# Side-chain changes in a minibinder for a ClbS/DfsB family protein

The target is a ClbS/DfsB family four-helix bundle protein from Actinomycetota.

Target sequence: MSAMGHERIASAATDGLSKLLAVTDAHPGEGLGDAYLGRTTTDVLAHVHAWHALFEGWIAAHQEGGSVPYPAEGYSWKELDSLNEALYKAHAGRSYESVKDALLESHQMVMSLVAQIPESELVEVSRYEWLGDESLGDIAHECLGAHYEWALGILEAAGLT

Starting binder sequence: SVLERIKKYAENGGKKDPNPNAQPIVLRGSRVINRKYPDKTAEEKLELLDKYLSKKYGEKILETPAFQQAYLEALEKLKEEEKQ

All structures and binding outcomes here are computed predictions, untested by experiment.

## 1. Y52->K/I61->M

In the starting binder, the first baseline, Y52 in helix 3 lies against target D133, and I61 in helix 4 grazes target D81. Against the baseline, this mutant wins on predicted affinity and replaces it.

K52 forms salt bridges with target D133 and E134, while M61 meets target K78 and L80. Binder Y57 also reaches L80, although K16 and V32 lose their contacts. Charge pairing and added nonpolar packing may both contribute.

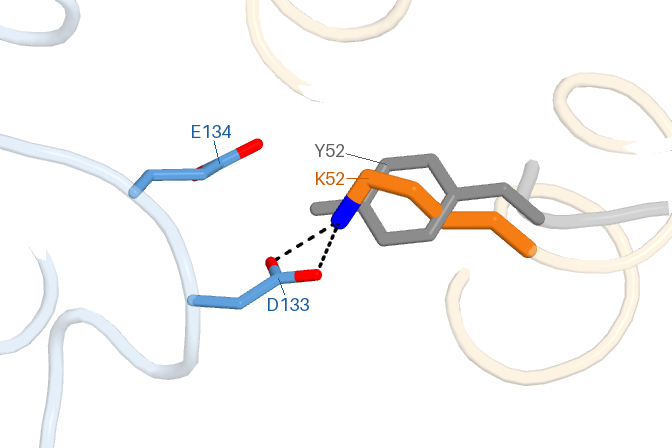
Y52->K beside target D133 and E134, with the old side chain gray, the new one orange and target residues blue. Each close-up shows one of several predicted models, with close polar atoms joined by dashes; the discussion ignores those that don't recur across predictions.

## 2. Q23->N/K55->M

Binder Q23 in helix 2 brushes target E149 and W150, and K55 in helix 3 brushes target K78. The modelled interaction suffers, so the baseline stands.

M55 remains marginal, and the shorter N23 makes no lasting contact. Binder P18 loses target Y36 and L37, and P24 loses target A146, suggesting a shift around position 23.

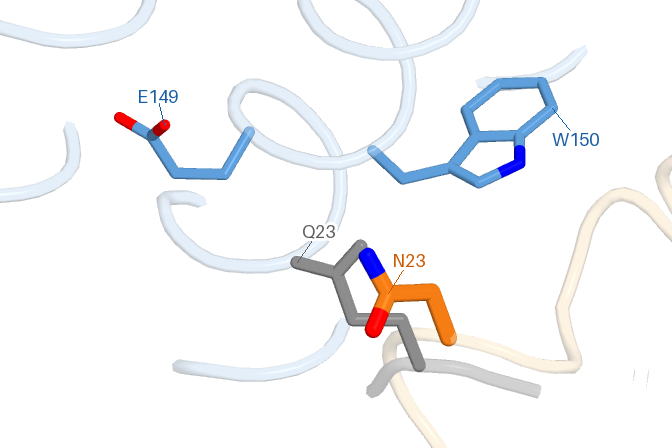
Q23->N near target E149 and W150.

## 3. L46->A/K56->I/K60->E

Binder K56 in helix 3 rests on target W77 and pairs with target E134; L46 and K60 have no steady target partners. The predicted effect on binding is favorable, and this mutant becomes the baseline.

I56 gives up the salt bridge but keeps W77, whose ring plausibly suits a nonpolar neighbor. Binder P20 trades packing against target H47 and W150 for Y36, L37 and a backbone hydrogen bond to W150, while binder P18 leaves Y36. No single substitution can be credited.

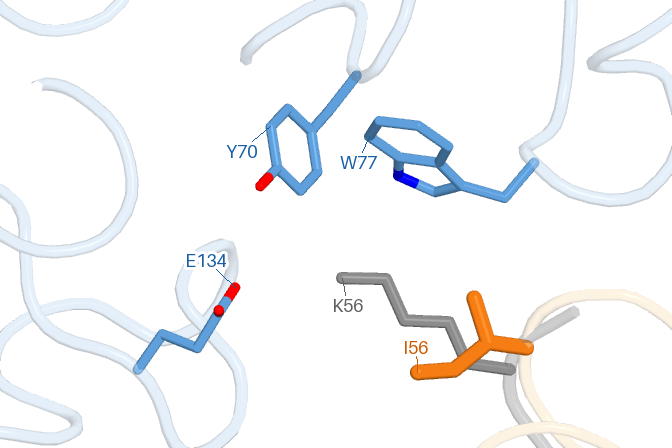
K56->I with target Y70, W77 and E134.

## 4. K55->E/L62->T

Binder K55 only skims target K78, and L62 in helix 4 has no regular target contact. Predicted binding after these substitutions is about unchanged, and neither is kept.

E55 stays peripheral, which may explain why reversing the charge matters little. Binder R28 and R35 add packing against target E134 and V125, respectively, without evident benefit.

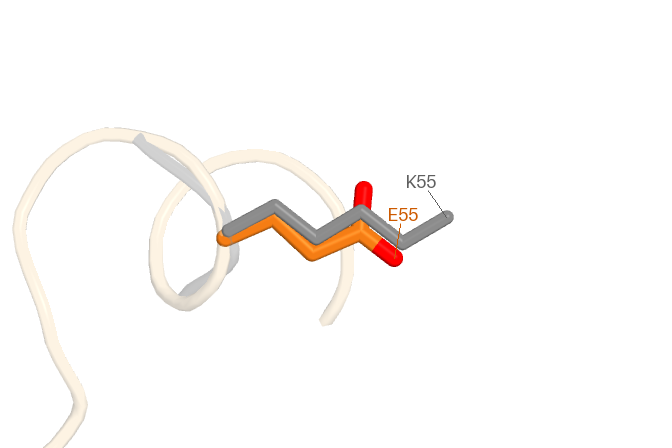
K55->E, with no target residue close enough to draw.

## 5. N19->G/R31->Y/K52->N

Binder loop residue N19 hydrogen-bonds to target D81, while R31 in helix 2 and K52 pair with target E142 and D133, respectively. The mutant loses heavily on predicted affinity and is dropped.

It cannot be placed reliably on the target. Removing positive charges opposite an acidic surface, along with the loop's amide, is a likely cause.

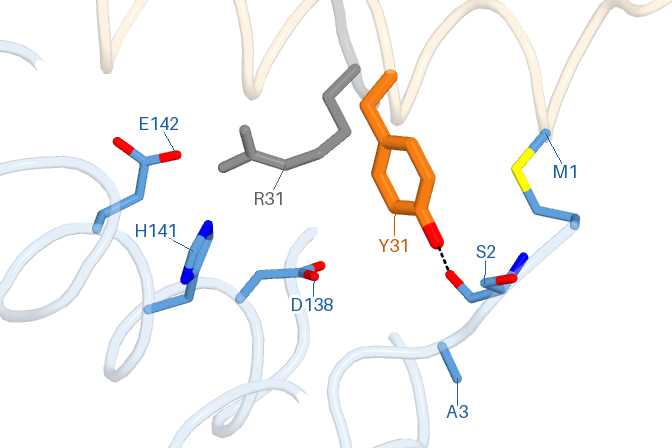
R31->Y near target M1, D138, H141 and E142.

## 6. R35->K/I56->M/Y57->A

Binder R35 in helix 2 bonds to target D138 and the backbone of D133. Binder I56 and Y57 cover target W77, with Y57 extending to target L80. The modelled interaction suffers greatly, and the baseline stays.

No dependable bound arrangement emerges. Lysine may not reproduce arginine's hydrogen bonding, and alanine probably leaves the nonpolar patch partly bare.

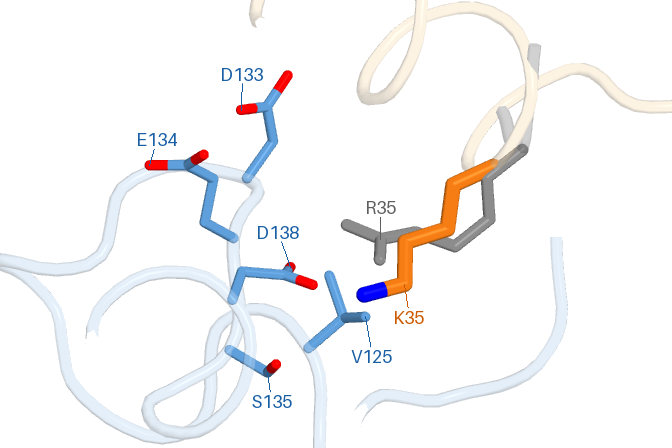
R35->K, laid onto the baseline pose, near target D133 and D138.

## 7. N19->Q/P24->V

Binder N19 bonds to target D81, and P24 in helix 2 sits against target W150. The predicted effect on binding is strongly unfavorable, so both substitutions are discarded.

The binder's position becomes uncertain. Although the changes look mild, a longer amide may misalign with D81, and valine lacks proline's backbone restraint.

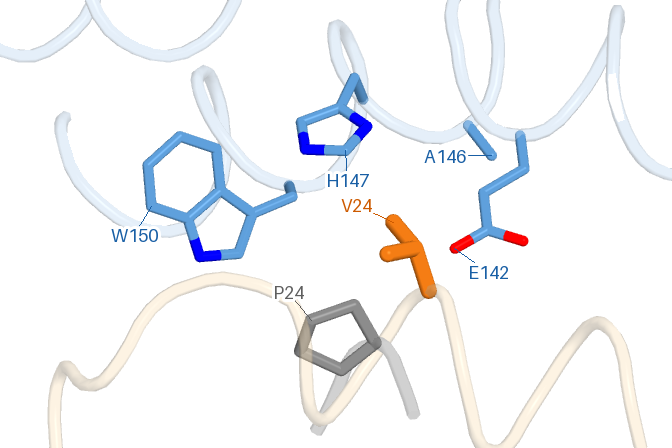
P24->V among target E142, A146, H147 and W150.

## 8. P24->E/R35->Q/M61->K

Binder P24 meets target W150, R35 holds target D133 and D138, and M61 now only grazes target W77, K78 and D81. Predicted binding is sharply reduced, and the baseline holds.

The model settles on no trustworthy complex. Helix 2 gains an acid and loses a base, which probably suits the acidic target face poorly.

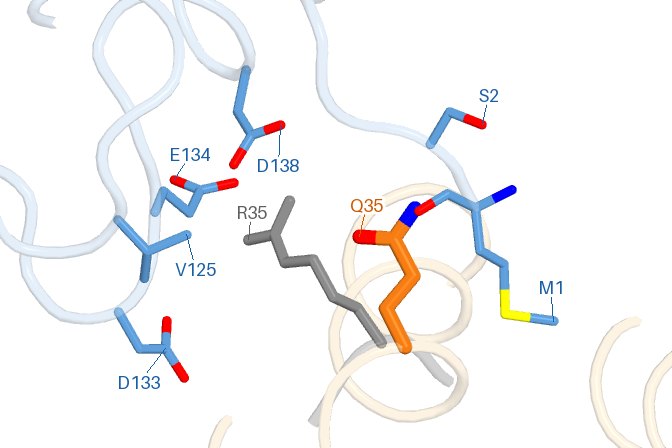
R35->Q, laid onto the baseline pose, near target D133, E134 and D138.

## 9. N19->Y/P20->R/N21->D

Binder N19 bonds to target D81, P20 nestles against target Y36 and L37, and N21 in helix 2 hydrogen-bonds to target D81 and N84. The mutant loses by a wide margin on predicted affinity and is set aside.

Its binding geometry is unresolved. Aspartate may repel D81, and the bulkier loop residues may not fit.

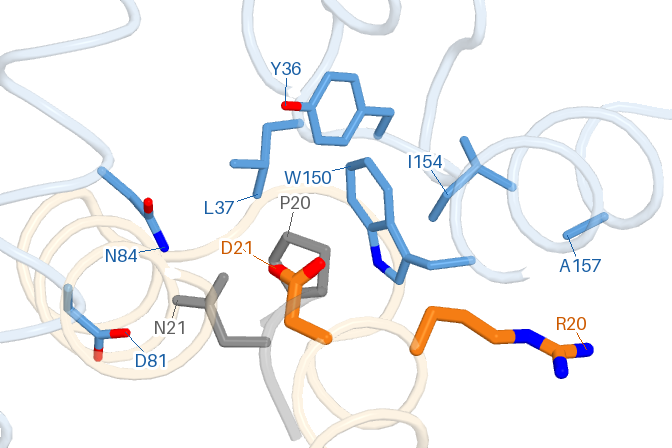
P20->R and N21->D, laid onto the baseline pose, near target Y36, L37, D81 and N84.

## 10. P20->L/I56->Y/Y57->E

Binder P20 touches target Y36, L37 and W150, while I56 and Y57 cover the target's W77/L80 patch. The modelled interaction suffers severely, leaving the baseline in place.

No reliable contacts can be assigned. Plausible costs are a looser loop and a carboxylate against nonpolar side chains.

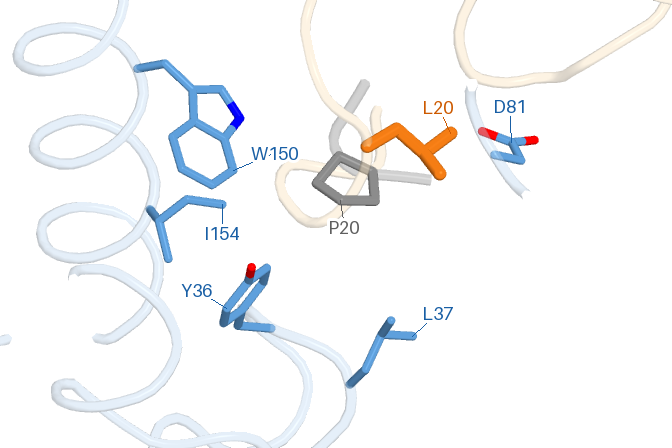
P20->L near target Y36, L37 and W150.

## 11. N19->V/N21->T/E81->M

Binder N19 and N21 share target D81, and N21 also bonds to target N84. Binder E81 in helix 5 has no steady target partner. The predicted effect is strongly unfavorable, and nothing is carried forward.

The mutant finds no convincing placement. Valine's side chain cannot hydrogen-bond, and threonine may be too short to replace the amide.

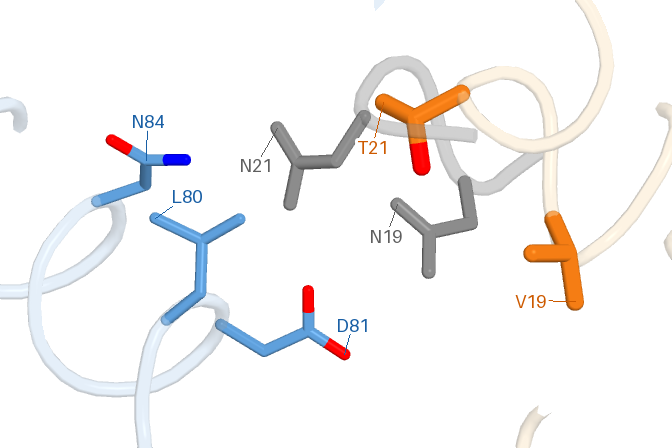
N19->V and N21->T, laid onto the baseline pose, near target L80, D81 and N84.

## 12. P18->R/N19->Q/P20->D

In the binder loop, P18 touches target L37, N19 bonds to target D81, and P20 lies against target Y36 and L37. Predicted binding is greatly reduced, and the mutant is dropped.

How it would sit is unclear. Exchanging rigid, nonpolar prolines for charged residues probably costs both shape and packing.

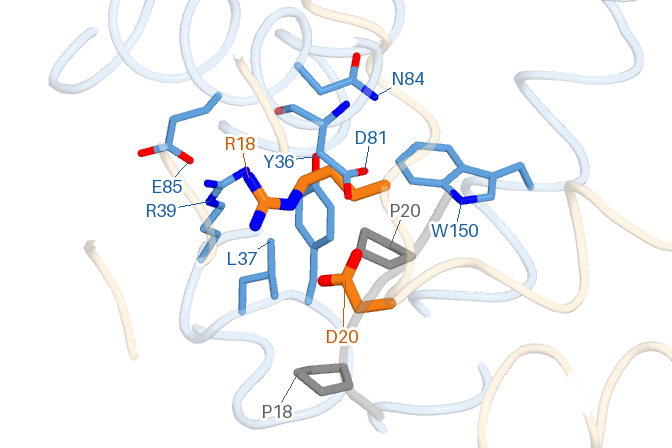
P18->R and P20->D, laid onto the baseline pose, near target Y36, L37 and D81.

## 13. N21->Q/Q23->H/K52->R

Binder N21 bonds to target D81 and N84, Q23 brushes target W150, and K52 pairs with target D133. The mutant loses on predicted affinity, so the baseline remains.

Q21 hydrogen-bonds to target H47 instead, H23 has no lasting contact, and R52 bridges target D133 and E134. Because charge pairing survives at 52, the redirected amide at 21 is a likelier cause, though H23 may contribute.

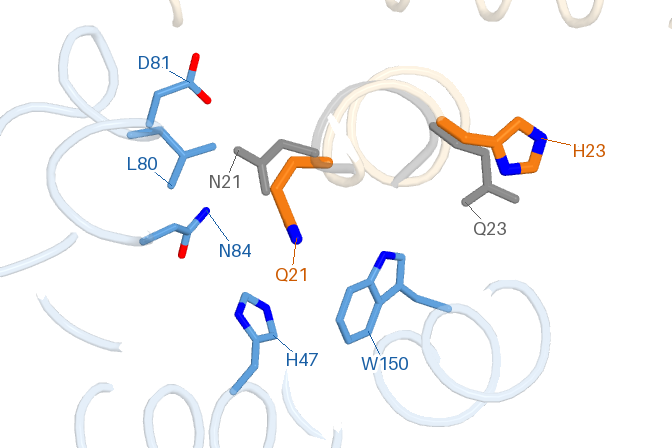
N21->Q and Q23->H with target H47, D81, N84 and W150.

## 14. P20->H/E81->T

Binder P20 rests on target Y36 and L37 and has a backbone hydrogen bond to target W150; binder E81 is outside the interface. The modelled interaction suffers greatly, and neither substitution is kept.

H20 retains the backbone bond and bonds to target D81, which binder N19 and N21 both lose. Binder I25 also leaves target L80. Histidine seems to displace the asparagines, and new packing of binder R28 against target E134, D138 and I139 does not compensate.

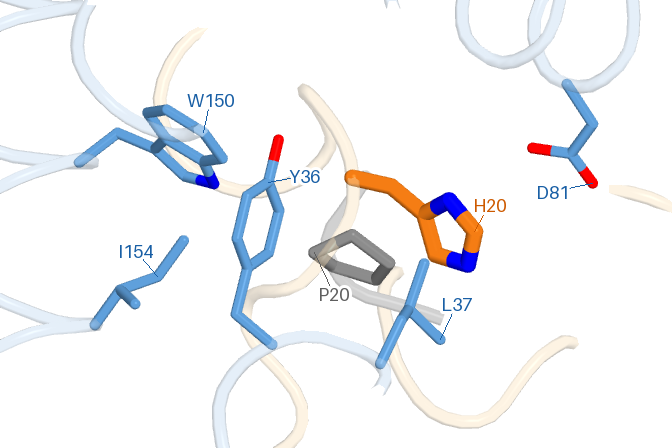
P20->H with target Y36, L37, D81 and W150.

## 15. R35->K/Y57->I/M61->Y

Binder R35 holds target D133 and D138, Y57 covers target W77 and L80, and M61 skirts that patch. The predicted effect on binding is strongly unfavorable, and the baseline stands.

The complex is again poorly defined. Keeping charge at 35 and hydrophobicity at 57 may not replace side-chain shape, though Y61 could also crowd the site.

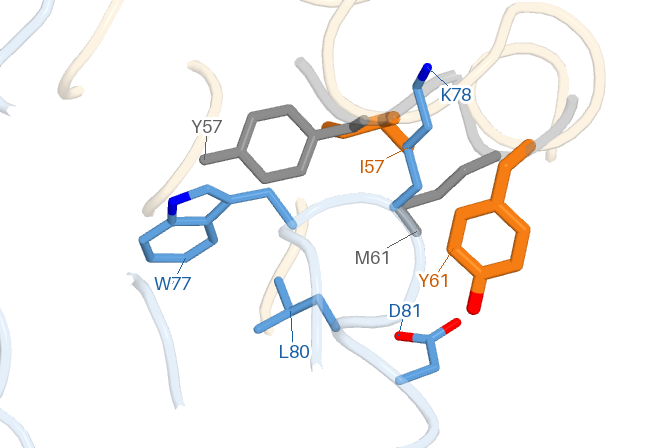
Y57->I and M61->Y, laid onto the baseline pose, near target W77, K78, L80 and D81.

## 16. P24->Y/R28->V/K52->Q

Binder P24 meets target W150, and K52 pairs with target D133. R28 in binder helix 2 hydrogen-bonds to target Y70, pairs with E134 and lies along E142. Predicted binding is much reduced, and the mutant is discarded.

No credible orientation is found. Lost salt bridges and a bulky ring at 24 could each be responsible.

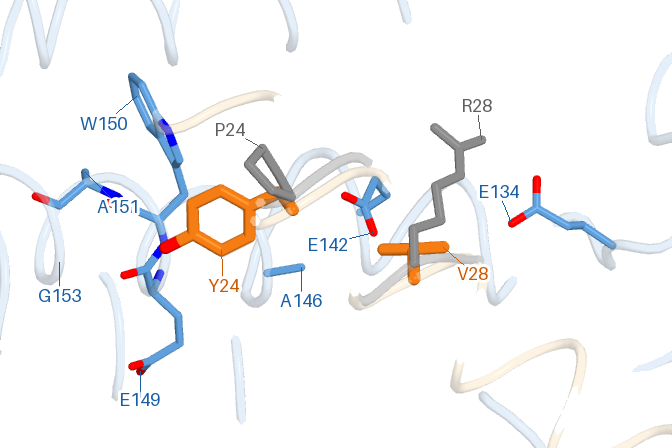
P24->Y and R28->V, laid onto the baseline pose, near target E134, E142 and W150.

## 17. N21->E/K52->Y

Binder N21 bonds to target D81 and N84, and K52 pairs with target D133. The mutant loses heavily on predicted affinity and is not retained.

Its placement is unreliable. Glutamate probably repels D81, while restoring the original tyrosine removes a complementary charge.

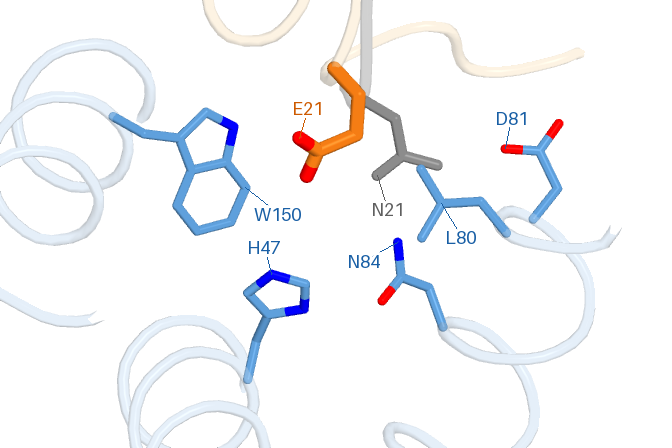
N21->E, laid onto the baseline pose, near target H47, D81 and N84.

## 18. S54->A/L62->T/A74->M

Binder S54, L62 and A74, in helices 3, 4 and 5, make no sustained target contact. The modelled interaction benefits, and this mutant becomes the baseline.

The new side chains also stay off the target, and the only added contact, binder R31 against target M1, hardly explains the gain. An indirect effect on the binder's fold is possible.

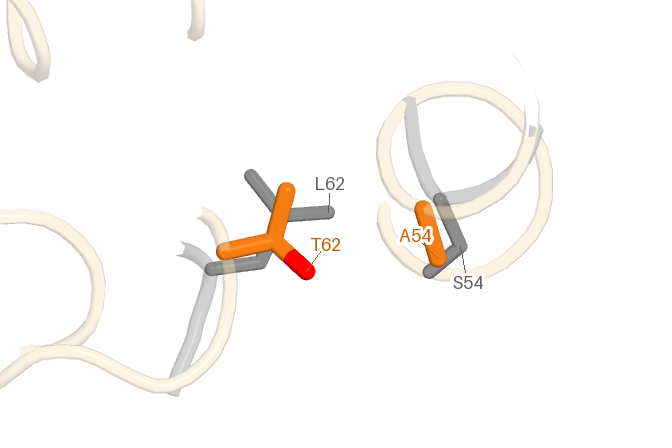
S54->A and L62->T, with no target residue close enough to draw.

## What the predictions favor

The best design, mutant 18, carries Y52->K/I61->M, L46->A/K56->I/K60->E and S54->A/L62->T/A74->M. Its interface is confidently modelled, and its predicted binding is far better than the starting binder's.

Final binder sequence: SVLERIKKYAENGGKKDPNPNAQPIVLRGSRVINRKYPDKTAEEKAELLDKKLAKIYGEEMTETPAFQQAYLEMLEKLKEEEKQ

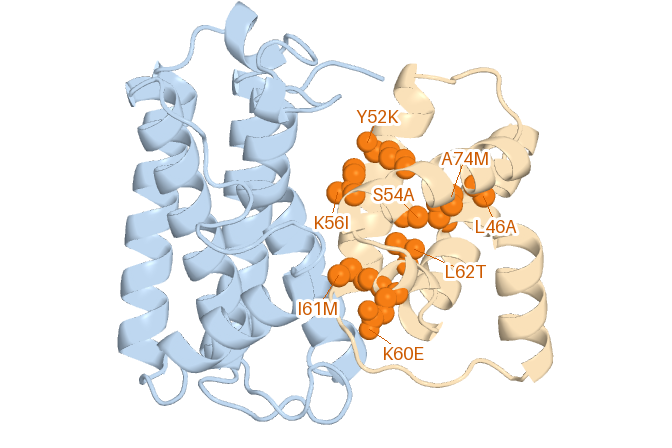
The final complex, with the target pale blue, the binder pale orange and side chains that differ from the start as orange spheres.

Every mutant combines substitutions, so preferences at single positions are inferences. The predictions favor positive side chains at binder positions 28, 31, 35, 36 and 52, facing target D133, E134, D138 and E142, with arginine apparently preferred at 35. They favor asparagines at 19 and 21 for target D81 and N84, and prolines at 18, 20 and 24 for target Y36, L37 and W150. Nonpolar binder I25 and I56 and aromatic Y57 cover target W77 and L80.

The predictions disfavor removing those positive charges, placing acids near target D81, or giving up the ring at 57. Above all, they favor leaving binder positions 19 to 21 and 24 intact, since every mutant that alters them fares worse.